# Substitutions in a nanobody against a methyltransferase-related protein

The target was a Desulfobulbales protein related to methylated-DNA-protein-cysteine methyltransferase, or possibly one domain of it: MTSFTSQAITLIRAIPAGTVTTYGAISTAAGNHRGARQIARLLAGSSEALRLPWHRVVNKDGIIPPRLSMGHIEQRRLLTAEGVEVSADGRIDLSRFFWLPGDPSRPSAT

The starting binder was a 126-residue nanobody: EVQLVESGGGVVQPGGSLRLSCAASGFTISDYATYWYRQAAGIERELIASIPPNGRTGYVKSVKGRFTISRDNSENTMYLQMNSLRAEDTGLYYCAKLKPGVTIGSEGLFLGLFYWGQGTLVTVSS

Co-folded model of the target and the binder:
Amino acid sequence: MTSFTSQAITLIRAIPAGTVTTYGAISTAAGNHRGARQIARLLAGSSEALRLPWHRVVNKDGIIPPRLSMGHIEQRRLLTAEGVEVSADGRIDLSRFFWLPGDPSRPSAT
Amino acid sequence: EVQLVESGGGVVQPGGSLRLSCAASGFTISDYATYWYRQAAGIERELIASIPPNGRTGYVKSVKGRFTISRDNSENTMYLQMNSLRAEDTGLYYCAKLKPGVTIGSEGLFLGLFYWGQGTLVTVSS
């Protein structure tokens, strides 16, 4: 498991219920600002096995895009159960529900 | 017409406590994620705590266990209770709310995406 993948999993697990974050925010916090597709592949391939809260990760515009798998229906259901409002077109207001993935290990002293 | 006004900063000895307030106007504080940031001299502004609409608070590691974010919805006010203060906690403390319609991609969270208060100064010194 790469350092990027390990950090991404840690950050994804930290997303509080009732909030969302974006693929790009996770990838940047995990150390690769161009890694949003790698986050999407991680979530698609490993979420069940790793018990990840994949439903709390949305695109940069706050939208749950339709998927052939119909996973967007389940994502809406899970988010709504946590109190996240999802519009009819699958949009979530990030100003209301966004959680910023942080670097919790950053030193505070010089 | 969103406004955020911080107060409660001051001078305190190490190990002491302070309670910061963020009075919000122009929006209902319980409907939005809101944040505390701080800025020490020569350092970029850093996130320290957040509170989303459902009240499930988040903290960075350096303050977890010492700081508590909360809000009083009837006063439309967010708080930061700071205990066990250390010299490295010295800085300007800001509350923040994301502007409407933001897009948050791989470029991260720019300071320009937020409404900010003016800051309240916390000095921890003996």
């Amino acid at each position: 498991m790469t350092s990027f993948t390990s950090q991404a999993i840690t950050l994804i697990r930290a997303i509080p219920a009732g909030t969302v974050t974006t693929y790009g925010a996770i990838s940047t916090a995990a150390g690769n600002h161009r890694g949003a597709r790698q986050i999407a592949r991680l979530l698609a391939g490993s979420s069940e096995a790793l018990r990840l809260p994949w439903h709390r990760v949305v695109n940069k515009d706050g939208i749950i895009p339709p998927r052939l798998s119909m996973g967007h229906i389940e994502q809406r259901r899970l988010l709504t159960a946590e109190g996240v409002e999802v519009s009819a077109d699958g949009r979530i207001d990030l100003s209301r529900f966004f959680w910023l993935p942080g670097d919790p290990s950053r030193p505070s002293a010089t | 017409e969103v406004q955020l006004v911080e107060s409660g900063g001051g001078v305190v000895q190490p190990g002491g406590s302070l309670r910061l307030s963020c009075a919000a106007s122009g929006f209902t504080i319980s409907d939005y994620a809101t944040y505390w940031y701080r800025q020490a001299a020569g350092i970029e502004r850093e996130l320290i705590a957040s509170i989303p609409p459902n009240g499930r608070t988040g903290y960075v590691k350096s303050v977890k266990g010492r700081f508590t974010i909360s809000r009083d919805n009837s006063e439309n006010t967010m708080y930061l209770q700071m205990n066990s203060l250390r010299a490295e906690d010295t800085g300007l403390y800001y509350c923040a709310k994301l502007k409407p319609g933001v897009t948050i991609g791989s470029e991260g969270l720019f300071l320009g995406l937020f409404y900010w208060g003016q800051g309240t100064l916390v000095t921890v010194s003996s």

The site centered on target residues Leu94 to Leu100, where a helix runs into a loop. The nanobody's CDR1 lay along Ser95, Arg96 and Phe98, and its CDR2 reached Ala17, Thr19 and Phe97. CDR3 covered Leu94, Phe98 and Leu100 and extended to Thr22, Thr28, His33, Lys60 and Asp61. Numbering is sequential along each chain and follows no antibody scheme.

All structures and effects on binding were computational predictions; none was measured. Each mutant was made from, and compared with, the best design so far, called the template.

## Gly58Asn

When Gly58Asn was modeled, the complex was stabilized. Glycine at this CDR2 position had made no lasting contact, whereas asparagine lay against target Trp99 and hydrogen-bonded to it. The amide side chain probably helped by reaching unused surface, and the mutant became the template.

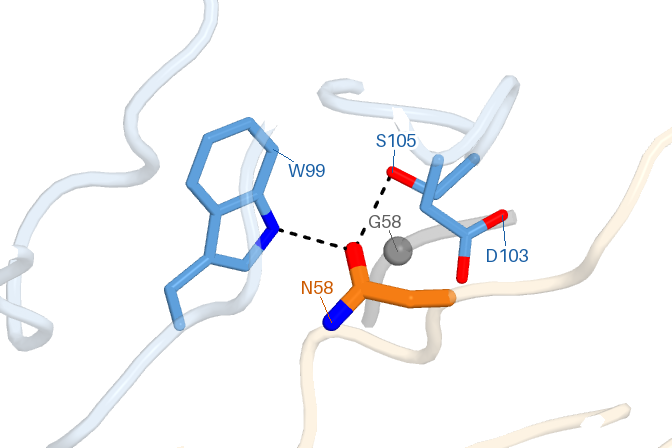
Gly58Asn is shown with the old residue in gray, the new side chain in orange, and target Trp99, Asp103 and Ser105 in blue. The close-ups each come from a single predicted structure, whose polar contacts are dashed; a bond that most other predictions lack is treated as absent in the text.

## Leu98Pro

Relative to the template, Leu98Pro greatly lowered the predicted affinity. The CDR3 leucine had rested on target Ser95, and the mutant could not be placed reliably on the target. Proline restricts the backbone and may have distorted the base of the loop, although losing the leucine could have been enough.

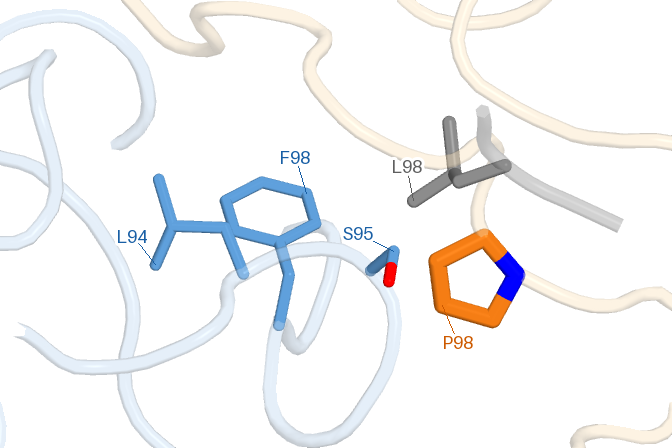
Leu98Pro is shown with target Leu94, Ser95 and Phe98.

## Arg56Gly

What Arg56Gly did was boost predicted binding, and it was carried forward. The CDR2 arginine had leaned on target Pro16, while glycine only grazed Pro16 and Trp99. Elsewhere, binder Asn58 gained a hydrogen bond to the backbone of target Leu100, and the backbone of binder Lys61 gained one to target Asp103. Removing the long side chain may have let this face settle closer.

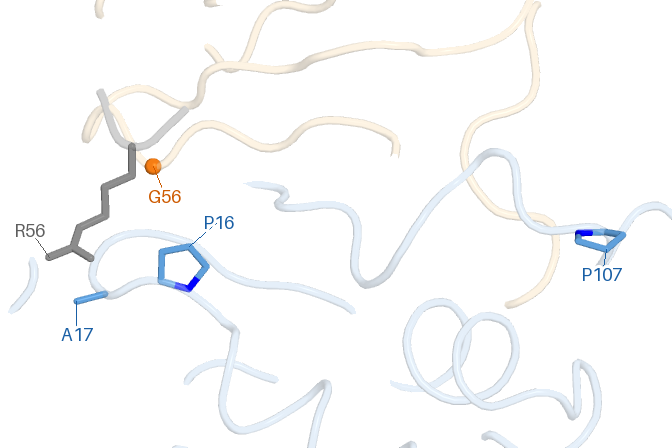
Arg56Gly appears with target Pro16, Ala17 and Pro107.

## Thr103Val

Thr103Val amounted to a downgrade in predicted binding. In CDR3, threonine had touched target Lys60 and hydrogen-bonded to Asp61. Valine, similar in shape but lacking the hydroxyl, kept only the Lys60 contact. The lost bond apparently outweighed two gains: a salt bridge from binder Asp31 to target Arg96, and packing of binder Val102 against target Leu94.

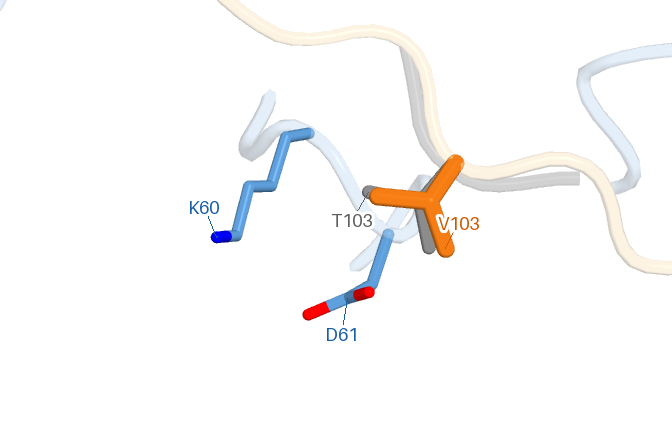
Thr103Val is drawn beside target Lys60 and Asp61.

## Gly105Arg

When Gly105Arg was modeled, the complex was strongly destabilized. The CDR3 glycine had skimmed target Thr22, Gly24, Ala25 and Lys60, and arginine brought a positive charge close to that lysine. Binder Ile104 lost its backbone hydrogen bond to target Thr22, and binder Ser106 its packing against target His33. Repulsion and crowding probably both contributed.

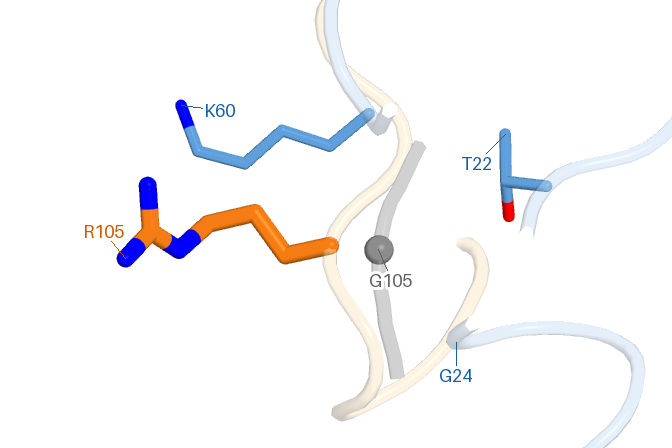
Gly105Arg is shown with target Thr22, Gly24 and Lys60.

## Thr103Leu

With Thr103Leu, predicted affinity fell far below the template's, and no dependable binding geometry emerged. Like valine, leucine could not replace threonine's hydrogen bond to target Asp61. Its greater bulk beside target Lys60 may explain the heavier penalty.

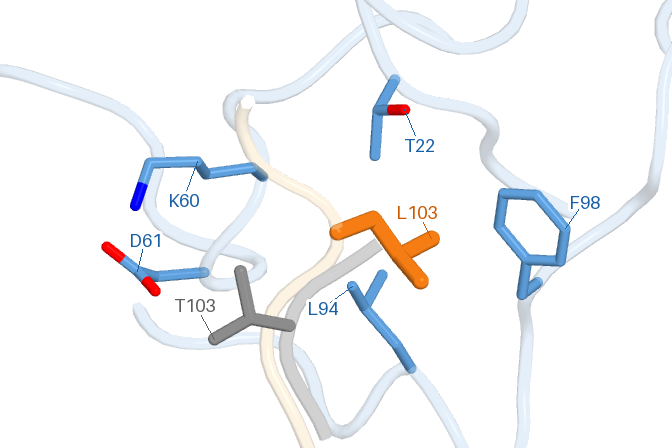
Thr103Leu is laid onto the template's pose, with target Lys60, Asp61 and Leu94.

## Ser106Ile

The effect of Ser106Ile was to reduce predicted binding sharply. This CDR3 serine had nestled against target Gly24 and His33 and hydrogen-bonded to the His33 backbone. Isoleucine preserved the His33 packing and a main-chain bond to target Thr28, but lost the Gly24 contact and the bond to His33. The link from binder Lys61 to target Asp103 also disappeared. The position seemed to need a small polar residue.

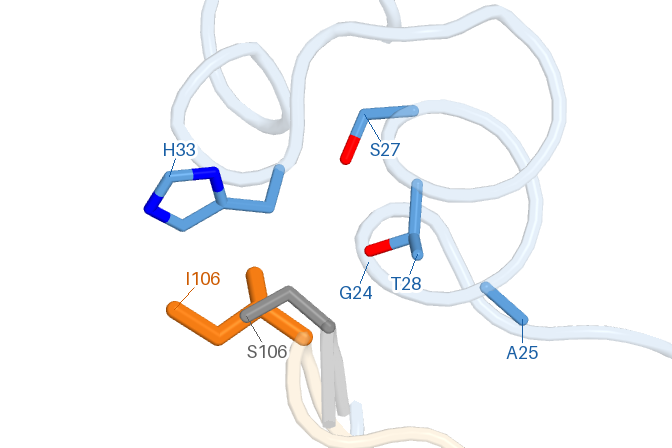
Ser106Ile appears with target Gly24, Thr28 and His33.

## Leu98Gln

Leu98Gln represented a severe downgrade in predicted binding. Leucine had sat against target Ser95, but with glutamine the nanobody's placement was uncertain. Because glutamine lacks proline's backbone constraint, the two results together suggested that the nonpolar side chain itself mattered, perhaps as a support for CDR3.

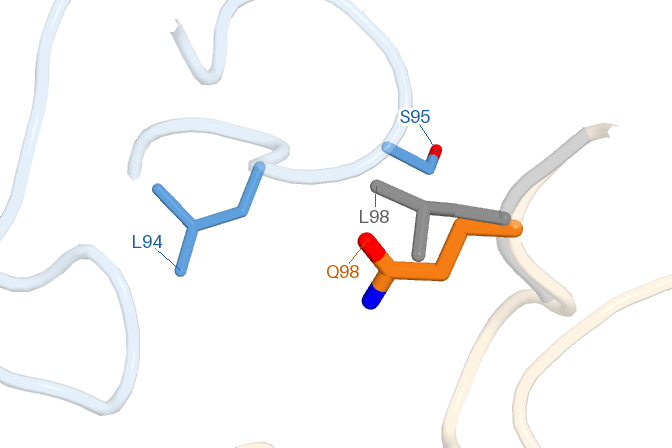
Leu98Gln is laid onto the template's pose, with target Leu94 and Ser95.

## Ala33Leu

Modeling Ala33Leu gave a much less stable complex. In the template, this CDR1 alanine paired its backbone with those of target Ser95 and Arg96. Leucine retained only the Arg96 hydrogen bond, and binder Lys61 lost its bond to target Asp103. Such closely approaching main chains probably left little room for a larger residue.

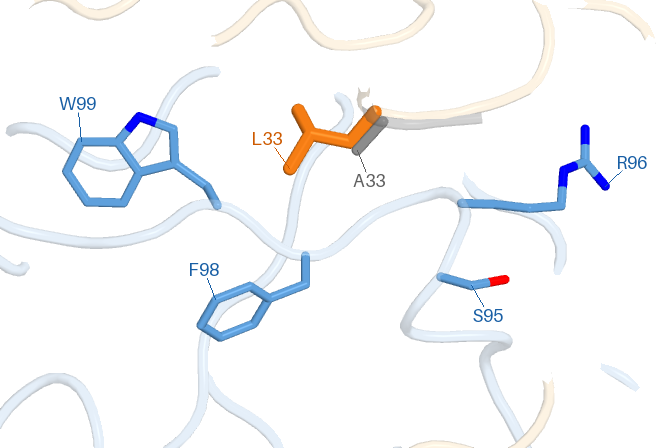
Ala33Leu is shown with target Ser95, Arg96, Phe98 and Trp99.

## Asp31Phe

Relative to the template, Asp31Phe raised the predicted affinity, and it was kept. Both aspartate and phenylalanine at this CDR1 position bonded to target Arg96 through the binder's backbone. The contacts therefore did not explain why an aromatic ring was preferred to a carboxylate.

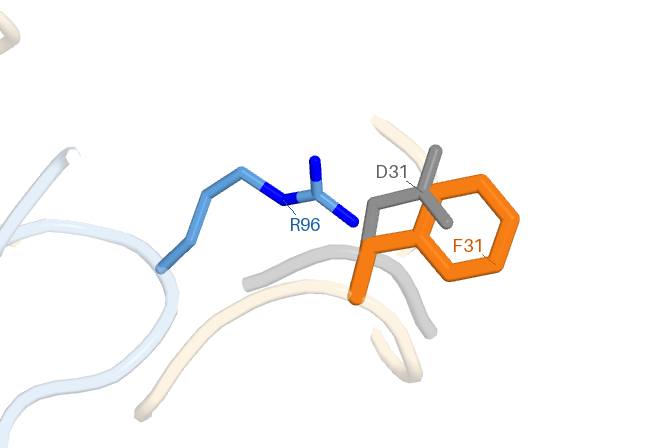
Asp31Phe is drawn beside target Arg96.

## Tyr32Trp

What Tyr32Trp did was cut predicted binding severely. Either ring, projecting from CDR1, lay against target Ser95 and Arg96, so the contacts offered no clear cause. The larger indole may have fitted less well, or the tyrosine hydroxyl may have mattered.

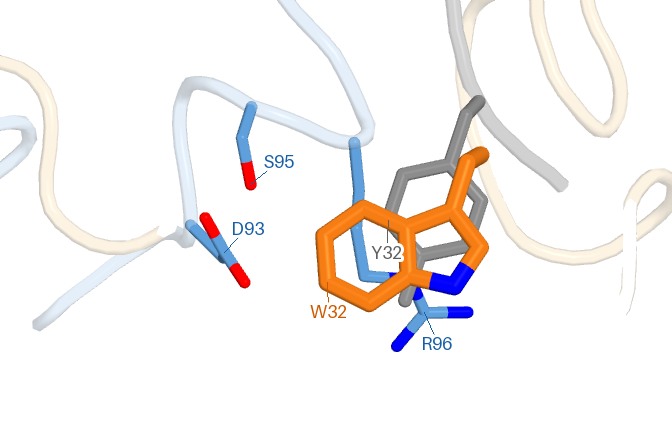
Tyr32Trp appears with target Asp93, Ser95 and Arg96.

## Phe110Trp

Phe110Trp counted as a downgrade in predicted binding. Neither residue at this CDR3 position touched the target consistently, leaving the loss unexplained by contacts. An effect on the loop's own packing was possible.

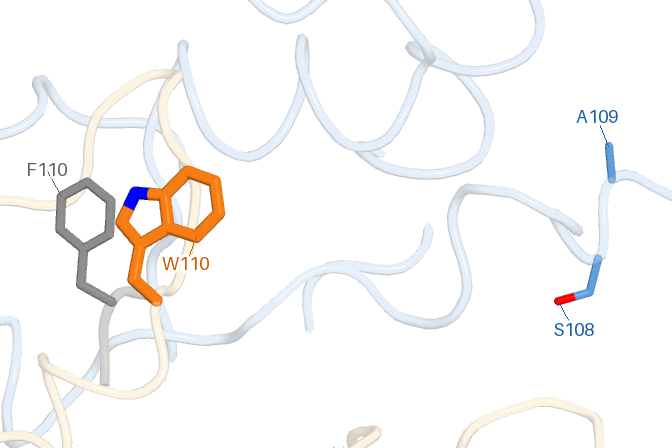
Phe110Trp is shown with target Ser108 and Ala109.

## Leu111Ile

When Leu111Ile was modeled, the stability of the complex was essentially unaffected. The CDR3 leucine had no persistent partner, and isoleucine merely brushed Ser108, Ala109 and Thr110 at the target's C terminus. Binder Val102 gained packing against target Leu94, but these contacts apparently added little, and the template kept its leucine.

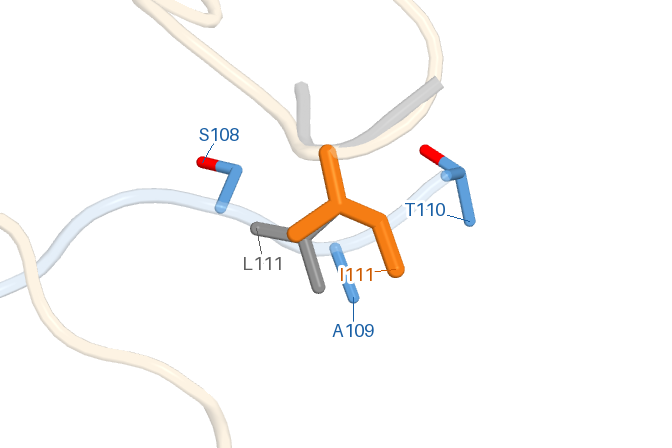
Leu111Ile is drawn with target Ser108, Ala109 and Thr110.

## Tyr35Trp

With Tyr35Trp, predicted affinity rose above the template's. The CDR1 tyrosine had hydrogen-bonded to the backbone of target Phe98 in the starting design, but in this template it scarcely reached that residue. Tryptophan packed against both Phe98 and Leu100, its broader ring probably covering the hydrophobic patch more fully. This mutant became the template.

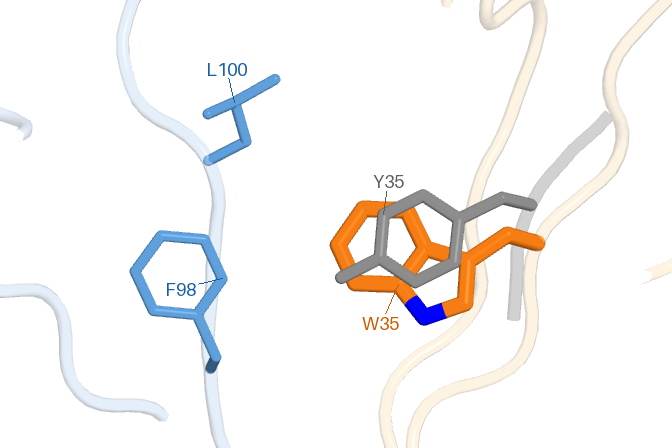
Tyr35Trp appears with target Phe98 and Leu100.

## Ala33Tyr

The effect of Ala33Tyr was to weaken predicted binding greatly. Tyrosine kept alanine's backbone hydrogen bond with target Arg96, added one with Ser95, and touched Phe97, Phe98 and Trp99, while binder Pro52 lost contact with target Thr19. These changes alone hardly explained the penalty. As with leucine, bulk here may have strained the surrounding fit despite the added contacts.

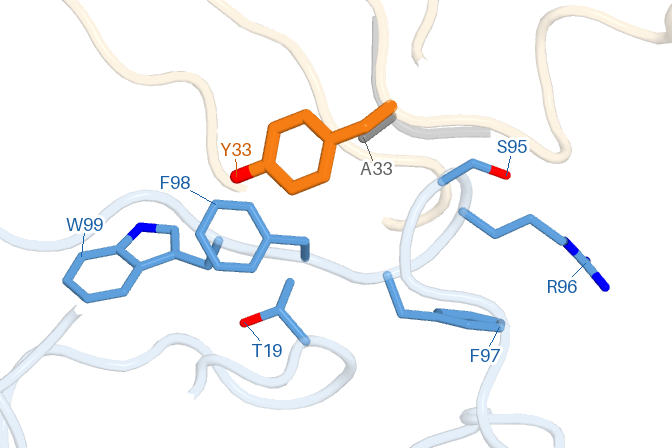
Ala33Tyr is shown with target Thr19 and Ser95 through Trp99.

## Ile104Glu

Ile104Glu was a large downgrade in predicted binding. In CDR3, isoleucine had pressed against target Leu94 and Phe98 while its backbone bonded to Thr22 and Lys60. The glutamate mutant yielded no trustworthy arrangement of the complex, plausibly because burying a charge against hydrophobic residues is costly.

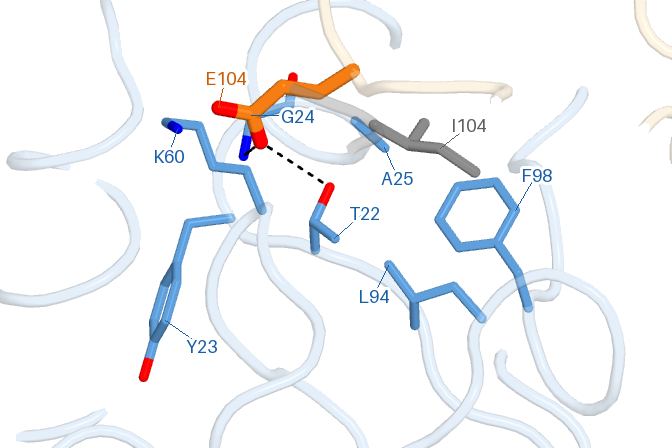
Ile104Glu is drawn with target Thr22, Lys60, Leu94 and Phe98.

## The preferred design

The best design carried Asp31Phe/Tyr35Trp/Arg56Gly/Gly58Asn. Its interface was modeled with confidence, and it was predicted to bind far better than the starting nanobody.

Its sequence was: EVQLVESGGGVVQPGGSLRLSCAASGFTISFYATWWYRQAAGIERELIASIPPNGGTNYVKSVKGRFTISRDNSENTMYLQMNSLRAEDTGLYYCAKLKPGVTIGSEGLFLGLFYWGQGTLVTVSS

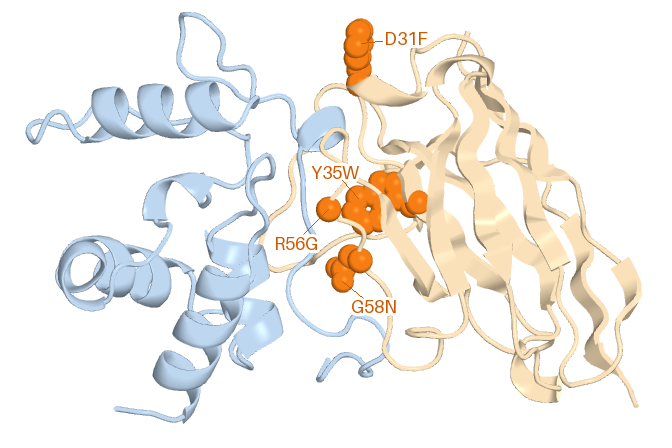
The whole final complex is shown with the target in pale blue, the binder in pale orange, and the substituted side chains as orange spheres.

## What the target asked of a binder

The predictions favored an unaltered CDR3 core: hydrophobic Ile104 against target Leu94 and Phe98, nonpolar Leu98 against target Ser95, and the small hydroxyl residues Thr103 and Ser106 bonding to target Asp61 and His33, with glycine at binder position 105.

In CDR1 they favored tyrosine at 32, a small alanine at 33 for backbone pairing with target Arg96, and tryptophan at 35 over target Phe98 and Leu100. Phenylalanine was preferred at binder position 31 for no evident reason. In CDR2 they favored glycine at 56 and a hydrogen-bonding asparagine at 58, facing target Trp99 and Leu100.

The predictions argued against extra bulk at binder positions 32, 33 and 110, proline or glutamine at 98, nonpolar replacements at 103 and 106, a negative charge at 104, and a large positive residue at 105 beside target Lys60.